Biochemist: The target is a von Hippel-Lindau disease tumour suppressor beta domain-containing protein from Micromonospora, possibly just one domain of it: MRSTGGGRSTYVDFVNARRERVVVYWLDWDGRRRQYRTLGPGESYRQQTYVGHPWVVTNDRGWALACFQPEPETRRAVVR

The starting binder is an antibody Fv, numbered sequentially along each chain: VH: EVQLVQSGAEVKKPGASVKVSCKASGYTFTKYDIHWVRQAPGQGLEWIGYIYPDDGDATYRRKFQGRVTMTADTSTSTVYMELSSLRSEDTAVYYCARADYYRPFTPWFAYWGQGTLVTVSS VL: DVQVTQSPSSLSASVGDRVTITCRSSQSLGESGGPQPLSWYLHKPGKAPQLLIYEASNRASGVPDRFSGSGSGTDFTLTISSLQPEDFATYYCQQTFSEPYTFGQGTKVEIK

Predicted starting complex, target first:
């Protein structure tokens, strides 16, 4: 998955519902992971993004836990 | 070549409204937000808000909420900013700018209109 | 709201001088190694602002090599390695971490 241009600005609320730290990555125009934020257990934050810009959340070992695609409406992205 | 061309200077009395236009060319008009920034005499730059021309969705800085309206006409590739209930402190040069981005939450403004002076005086 | 504060508010310098302007954010704009939504603009009276630096350290197209940006988190710097006559202007930093996208108060660079 990779980012594509021309999408509207939107938000994703990332929520770490796990008992371990997670790392939030944007998947760039080439599909490479670019680190944005580290969330401890129970932490959340709102990320500005664009429709067409996928995100991956990993554990500390870099193992993908989930992938999220932003929607025009602000959505919660809960990582379990 | 990306260009943003704004309407000419305006002189208004307190309590009136002004509508400034920003005509875009050289790119796909509907795919980029247009932001508005102003500079009052002797002051710095102040961000006002933006509009996404594809659907007309706009966001305004809280201090302007209720007095500013932004609209877009996709048939003419033009954005408008209307500021109502003008006060003397609204005297400023108003700029439109296209938001460029490489990645989420890092927009920057490489392309600006030439500015529109709005003077509010009794 | 995120505030950005520039230092100094003004300075006098000669052609050829190295000029450094700082911008400090009221909160971190990003983790080290992550995106830094901080831009620098040059502004002359009667002209539109001109983008110099985006994402803290990337020079905009057509901007001379004497301009550089650095920093992350809360502390950012614009450096002009050898001031030229056309560089006398007011410089602004801007954060685009969160709305409203605030500008610094400006730094006026004057000829000595």
């Amino acid at each position: 998955m990779r980012s594509t241009g021309g999408g509207r600005s939107t938000y994703v609320d990332f929520v770490n519902a796990r008992r371990e730290r997670v790392v939030v990555y944007w998947l760039d125009w080439d599909g490479r992971r670019r680190q944005y934020r580290t969330l401890g257990p129970g932490e959340s934050y709102r990320q500005q993004t664009y429709v067409g810009h996928p995100w991956v959340v990993t554990n500390d070992r870099g193992w993908a836990l989930a992938c999220f695609q932003p929607e025009p409406e602000t959505r919660r992205a809960v990582v379990r | 070549e990306v260009q943003l061309v704004q309407s000419g200077a305006e002189v208004k009395k307190p309590g009136a409204s002004v509508k400034v236009s920003c005509k875009a060319s050289g790119y796909t008009f509907t795919k980029y937000d247009i932001h508005w920034v102003r500079q009052a005499p002797g002051q710095g730059l102040e961000w006002i808000g933006y509009i996404y021309p594809d659907d007309g969705d706009a966001t305004y800085r809280r201090k302007f909420q209720g007095r500013v309206t932004m609209t877009a006409d996709t048939s003419t590739s033009t954005v408008y900013m209307e500021l109502s209930s003008l006060r003397s402190e609204d005297t400023a040069v108003y700029y439109c700018a296209r938001a460029d981005y490489y990645r989420p939450f890092t927009p920057w403004f490489a392309y600006w209109g030439q500015g529109t002076l709005v003077t509010v005086s009794s | 709201d995120v505030q950005v504060t520039q230092s100094p508010s003004s300075l006098s310098a000669s052609v050829g001088d190295r000029v450094t302007i700082t911008c400090r954010s009221s909160q971190s704009l990003g983790e080290s190694g992550g995106p830094q939504p901080l831009s620098w603009y040059l502004h002359k009276p009667g002209k539109a602002p001109q983008l110099l630096i985006y994402e803290a350290s990337n020079r905009a197209s057509g901007v001379p090599d004497r301009f550089s940006g650095s920093g992350s988190g809360t502390d950012f710097t614009l450096t002009i390695s050898s001031l030229q006559p056309e560089d006398f202007a007011t410089y602004y930093c801007q954060q685009t971490f969160s709305e409203p996208y605030t500008f610094g108060q400006g730094t006026k660079v004057e000829i000595k």

Where do they meet?

Structural biologist: All structures and effects here are predictions, with no measurements behind them. The third heavy-chain loop lies against an aromatic patch of target Trp26, Trp29, Tyr36, Tyr50 and Trp55. Heavy-chain Tyr52, Asp55 and Asp57 surround target Arg8, on a glycine-rich loop. The light chain reaches target Tyr11 and the strand from Tyr36 to Thr38.

Biochemist: What happens with heavy-chain Arg103 to Tyr and light-chain Pro35 to Tyr?

Structural biologist: Predicted affinity falls, so the starting design remains the reference. The arginine rested against target Trp26 and Tyr36, and the proline against Tyr36. Two new rings might crowd that area, but the binder cannot be placed reliably enough to tell.

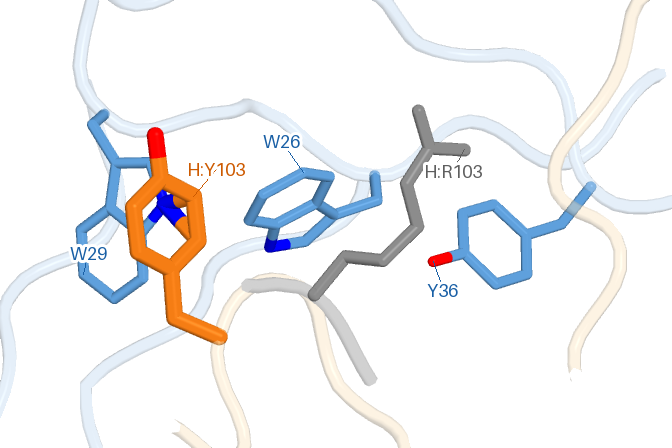
Heavy-chain Arg103 to Tyr near target Trp26, Trp29 and Tyr36, with the old side chain gray, the new one orange and the target blue. Here and below, any dashes link polar atoms that lie close in one sampled model; the text counts only contacts that most of the models share.

Biochemist: And heavy-chain Phe105 to Asn?

Structural biologist: This replacement is predicted to strengthen binding, and the design becomes the reference. Asparagine keeps the backbone hydrogen bond to target Gln48 and adds a hydrogen bond to Gln47. Its amide probably suits that polar neighbour better than a phenyl ring does.

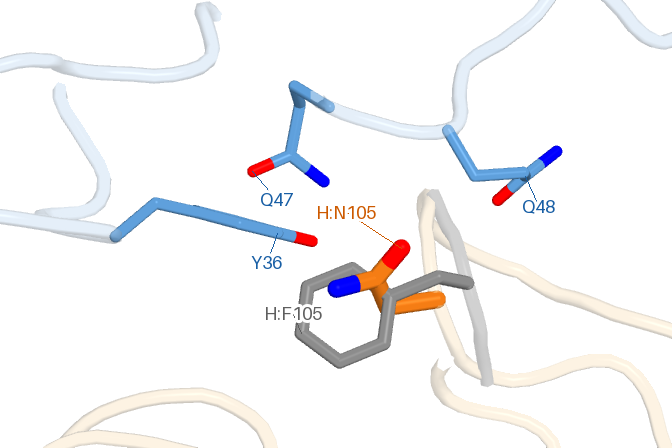
Heavy-chain Phe105 to Asn beside target Tyr36, Gln47 and Gln48.

Biochemist: What about heavy-chain Asp33 to Gly with light-chain Tyr101 to Ser?

Structural biologist: Predicted affinity is about unchanged, and the reference stays. The aspartate only grazed target Ser9, as the tyrosine did Tyr11 and Gln48. Neither smaller residue makes a lasting contact, so there was apparently little to lose.

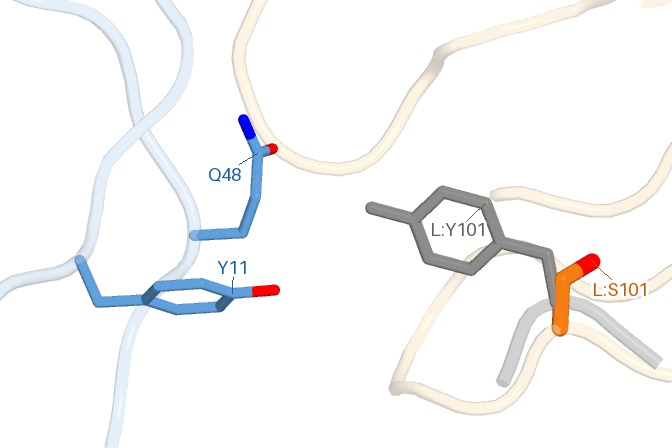
Light-chain Tyr101 to Ser with target Tyr11 and Gln48.

Biochemist: Heavy-chain Asp33 to Glu and Pro104 to Leu?

Structural biologist: The modelled interaction gets weaker, so neither is kept. Glutamate reaches the backbone of target Ser9 with a hydrogen bond. However, the proline nestled among target Trp26, Tyr36, Thr49 and Trp55, its backbone bonded to Tyr36, whereas leucine only skims the patch. Heavy-chain Asn105 also loses both hydrogen bonds. The compact, rigid proline may have been shaping the loop, though the two replacements cannot be separated.

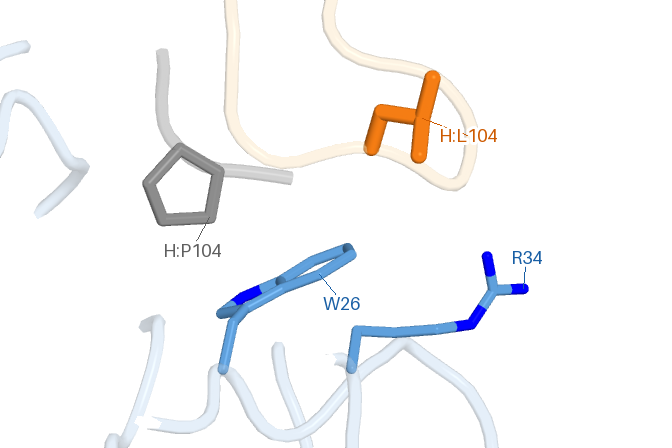
Heavy-chain Pro104 to Leu near target Trp26 and Arg34, with the old binder laid onto the new pose.

Biochemist: How do heavy-chain Lys31 to Thr and Tyr52 to Asn fare?

Structural biologist: That design is much less likely to bind, by the model, and is dropped. The lysine brushed target Gly6 and Gly7, while the tyrosine lay against Gly7 and Arg8. Losing the ring is a plausible cause, but no dependable arrangement emerges to confirm it.

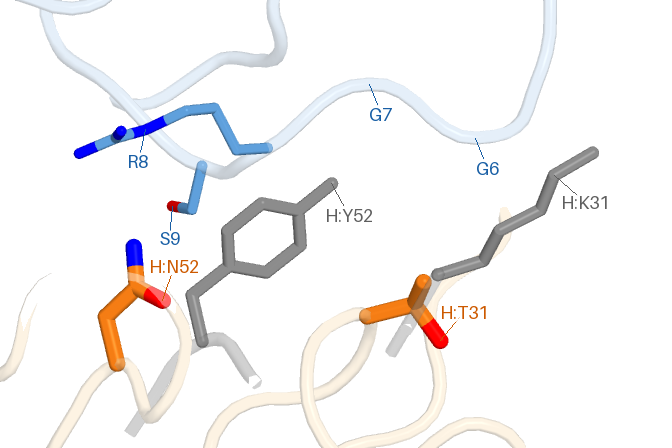
Heavy-chain Tyr52 to Asn and Lys31 to Thr beside target Gly6, Gly7, Arg8 and Ser9.

Biochemist: And heavy-chain Asn105 to Leu with light-chain Gly34 to His?

Structural biologist: Predicted affinity decreases sharply, so the reference holds. Leucine has no amide to offer target Gln47, and histidine adds bulk where glycine just reached target Gln35. Either could matter, since the binder's position becomes uncertain.

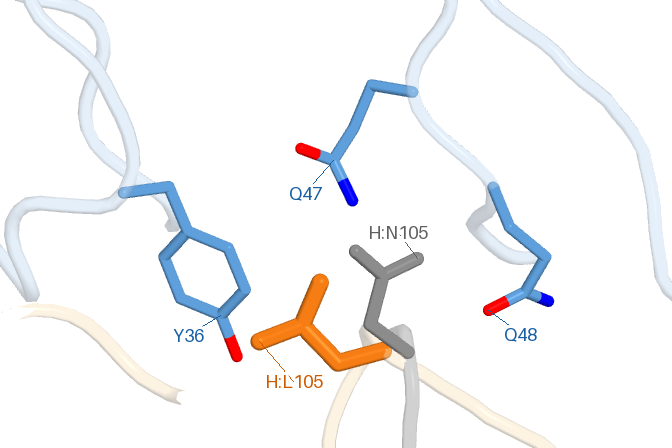
Heavy-chain Asn105 to Leu with target Tyr36, Gln47 and Gln48.

Biochemist: What of heavy-chain Tyr102 to Asp and light-chain Gly34 to Ser?

Structural biologist: Predicted affinity rises, and both enter the reference. The contacts do not explain why. Aspartate keeps the backbone hydrogen bond to target Trp29, and serine finds no stable partner. Meanwhile, heavy-chain Asn105 lets go of target Gln47, and light-chain Glu31 of target Arg37 and Thr38.

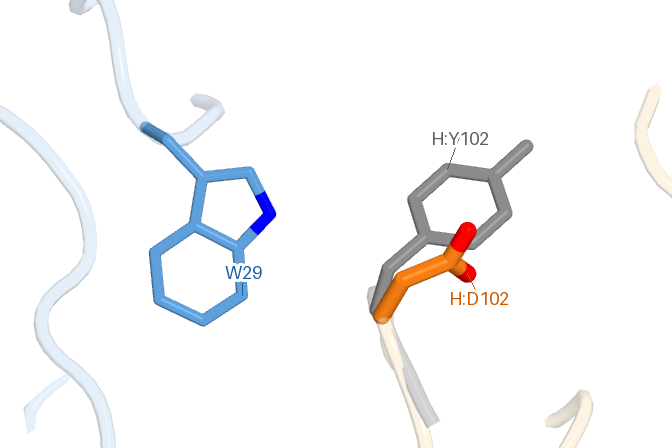
Heavy-chain Tyr102 to Asp beside target Trp29.

Biochemist: Heavy-chain Ala99 to Val?

Structural biologist: The modelled interaction is about as strong as before, so alanine stays. Neither residue consistently touches the target. Nearby, heavy-chain Asp102 trades its bond to target Trp29 for contacts with Gly6 and Tyr50, among other shifts that seem to cancel out.

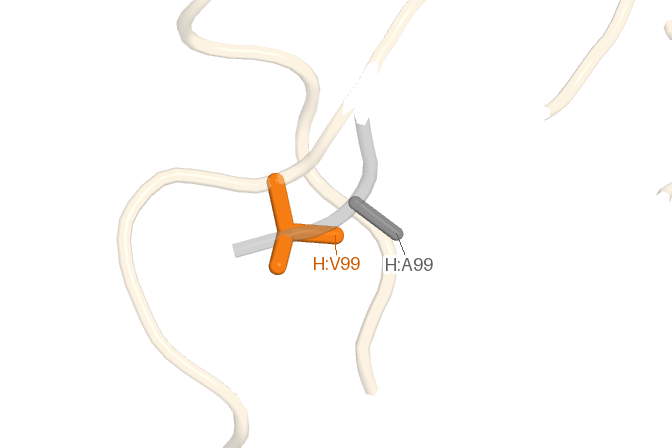
Heavy-chain Ala99 to Val, with the old binder laid onto the new pose and no target residue close enough to draw.

Biochemist: What comes of heavy-chain Trp108 to Pro with light-chain Pro35 to Val?

Structural biologist: The modelled interaction gets stronger, making this the reference. Neither old residue had a firm contact in the previous reference. Valine now lies against target Tyr36 and forms a backbone-to-backbone hydrogen bond with Gln35. Unlike proline, it has a backbone NH to offer a strand. Heavy-chain Pro108 stays off the target but may reshape its loop, so neither replacement gets sole credit.

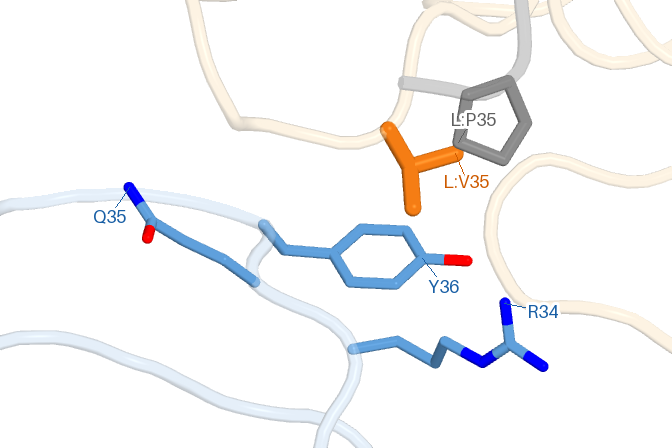
Light-chain Pro35 to Val alongside target Arg34, Gln35 and Tyr36.

Biochemist: And heavy-chain Thr106 to Phe?

Structural biologist: Predicted affinity increases, and the replacement joins the reference. Threonine touched and hydrogen-bonded to target Tyr50. Phenylalanine instead lies against Tyr36, Gln47 and Gln48, with a backbone hydrogen bond to Gln48. Its broad ring probably covers these strands better. The loop also resettles, as heavy-chain Arg103 leaves target Trp29 for Gly6 and Gly7.

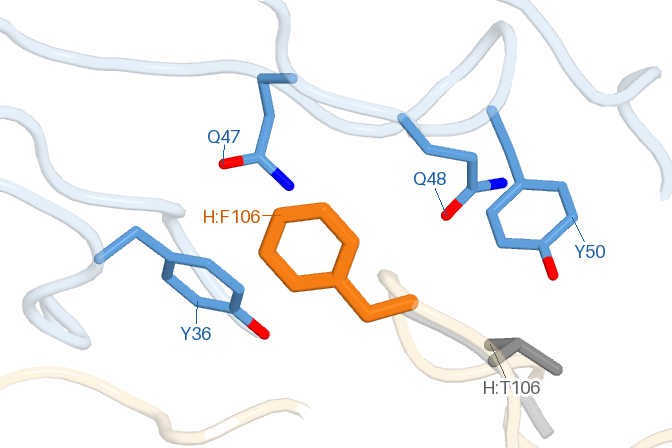
Heavy-chain Thr106 to Phe among target Tyr36, Gln47, Gln48 and Tyr50.

Biochemist: What about its neighbour, heavy-chain Pro107 to Phe?

Structural biologist: This is predicted to weaken binding greatly, so proline stays. It sat against target Gln48, whereas phenylalanine only grazes Gln48 and Tyr50. Heavy-chain Arg103 also loses target Gly6 and Gly7, suggesting that proline's restricted backbone helps position the whole loop.

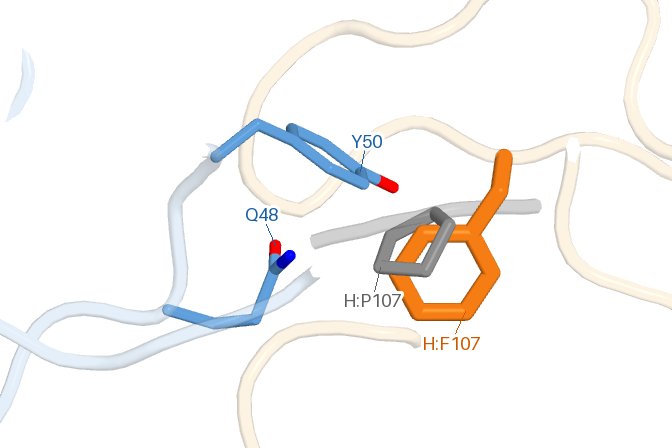
Heavy-chain Pro107 to Phe near target Gln48 and Tyr50.

Biochemist: Heavy-chain Tyr52 to Ile together with Asp102 to Pro?

Structural biologist: Predicted affinity falls steeply, and both are discarded. Tyrosine lay on target Arg8 and hydrogen-bonded to the Gly6 backbone. Isoleucine, lacking both ring and hydroxyl, touches Ser9 instead. Heavy-chain residue 102 moves from target Trp29 to Tyr50, and the binder shifts. Tyrosine again looks valuable, though it is never replaced alone.

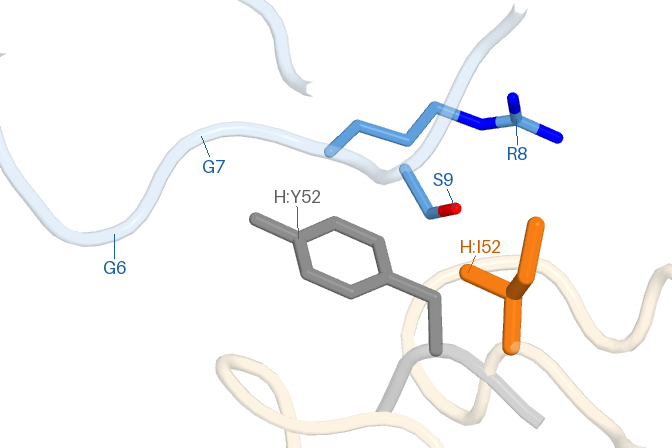
Heavy-chain Tyr52 to Ile beside target Gly6, Gly7, Arg8 and Ser9.

Biochemist: How about heavy-chain Asp33 to Tyr and light-chain Val35 to Trp?

Structural biologist: The modelled interaction gets far weaker, leaving the reference unchanged. Local contacts hardly explain it: tyrosine gains a hydrogen bond to the backbone of target Ser9, and tryptophan keeps valine's contacts. But heavy-chain Arg103 loses target Gly6 and Gly7, so the added bulk may displace its loop.

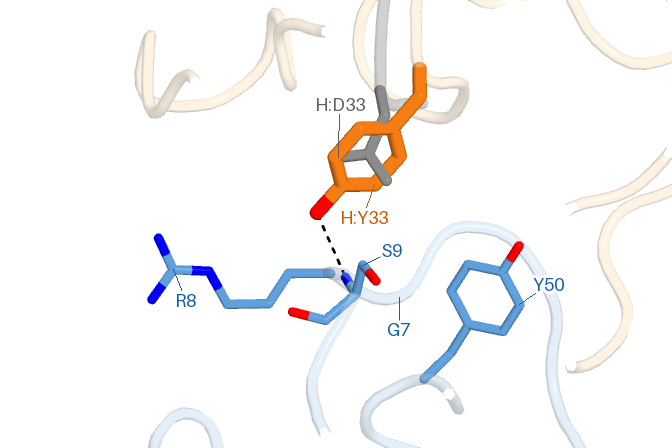
Heavy-chain Asp33 to Tyr with target Gly7, Arg8, Ser9 and Tyr50.

Biochemist: And heavy-chain Asp55 to Glu?

Structural biologist: Predicted affinity holds roughly level, and aspartate is retained. Its salt bridge with target Arg8 gives way to a glancing contact from the longer glutamate. Heavy-chain Asp57 also pairs with that arginine, which may cushion the loss.

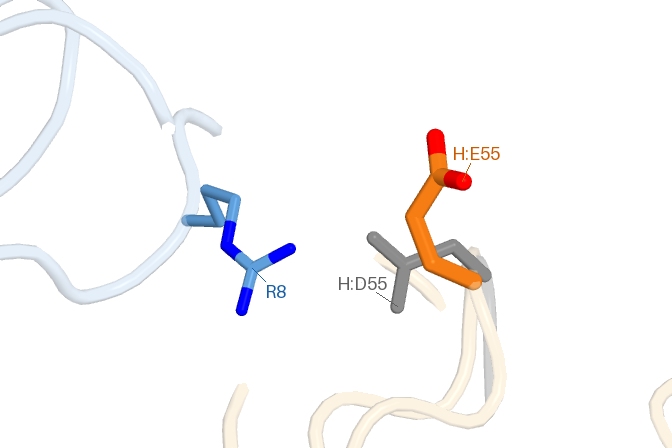
Heavy-chain Asp55 to Glu beside target Arg8.

Biochemist: What do heavy-chain Arg103 to Ser and Asn105 to Gly do?

Structural biologist: By the model, this design is far less likely to bind, and it is set aside. Arginine touched target Gly6, Gly7 and Tyr50 and bonded to the Gly7 backbone, while serine touches Trp26 instead. In the reference, asparagine now hydrogen-bonds to target Tyr36, Thr49 and His53 and rests against Trp55. Glycine offers only a backbone bond to Gln48. Heavy-chain Phe106 also loses target Tyr36 and Gln47, so shortening both side chains seems to undo a connected network.

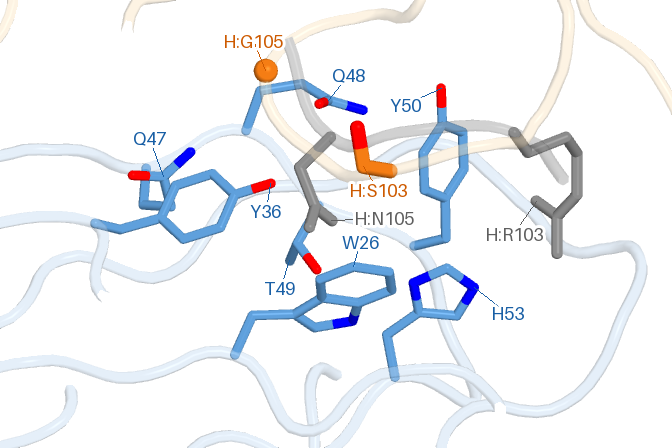
Heavy-chain Asn105 to Gly and Arg103 to Ser, with target residues including Trp26, Tyr36, Gln48, Thr49 and His53.

Biochemist: Which design is best overall?

Structural biologist: The one carrying heavy-chain Tyr102 to Asp, Phe105 to Asn, Thr106 to Phe and Trp108 to Pro, plus light-chain Gly34 to Ser and Pro35 to Val. Its predicted affinity is far above the starting design's, and its interface is modelled with confidence: VH: EVQLVQSGAEVKKPGASVKVSCKASGYTFTKYDIHWVRQAPGQGLEWIGYIYPDDGDATYRRKFQGRVTMTADTSTSTVYMELSSLRSEDTAVYYCARADYDRPNFPPFAYWGQGTLVTVSS VL: DVQVTQSPSSLSASVGDRVTITCRSSQSLGESGSVQPLSWYLHKPGKAPQLLIYEASNRASGVPDRFSGSGSGTDFTLTISSLQPEDFATYYCQQTFSEPYTFGQGTKVEIK

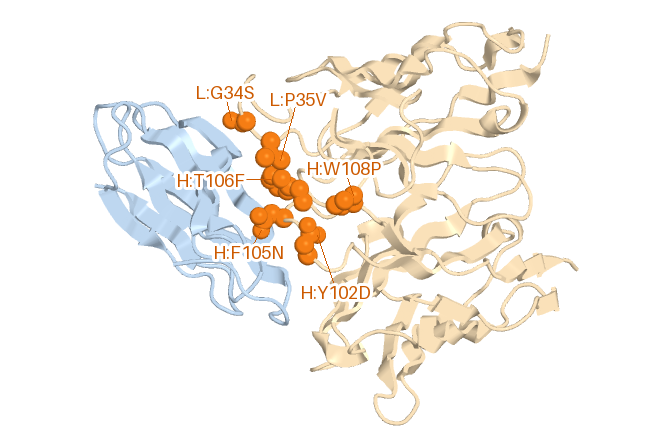
The whole final complex, with the target pale blue, the binder pale orange and side chains that differ from the start as orange spheres.

Biochemist: So what does this target want from a binder?

Structural biologist: The predictions favor a third heavy-chain loop with a small hydrogen-bonding amide at 105 and an aromatic ring at 106, facing target Tyr36 and the strand from Gln47 to Thr49. Proline at heavy-chain 107 appears to support them. Single replacements back these three choices.

Less certainly, paired replacements favor keeping heavy-chain Pro104, along with the long Arg103 and aromatic Tyr52 against target Gly6 to Arg8. Heavy-chain Asp55 and Asp57 supply negative charge beside target Arg8, though glutamate is tolerated at 55. Light-chain Ser34 and Val35 offer modest side chains and hydrogen bonds along target Gln35 and Tyr36.

The predictions disfavor swapping those heavy-chain prolines for larger hydrophobic residues, stripping the polar side chains from heavy-chain 103 and 105, and placing large rings at heavy-chain 33 and light-chain 35 together.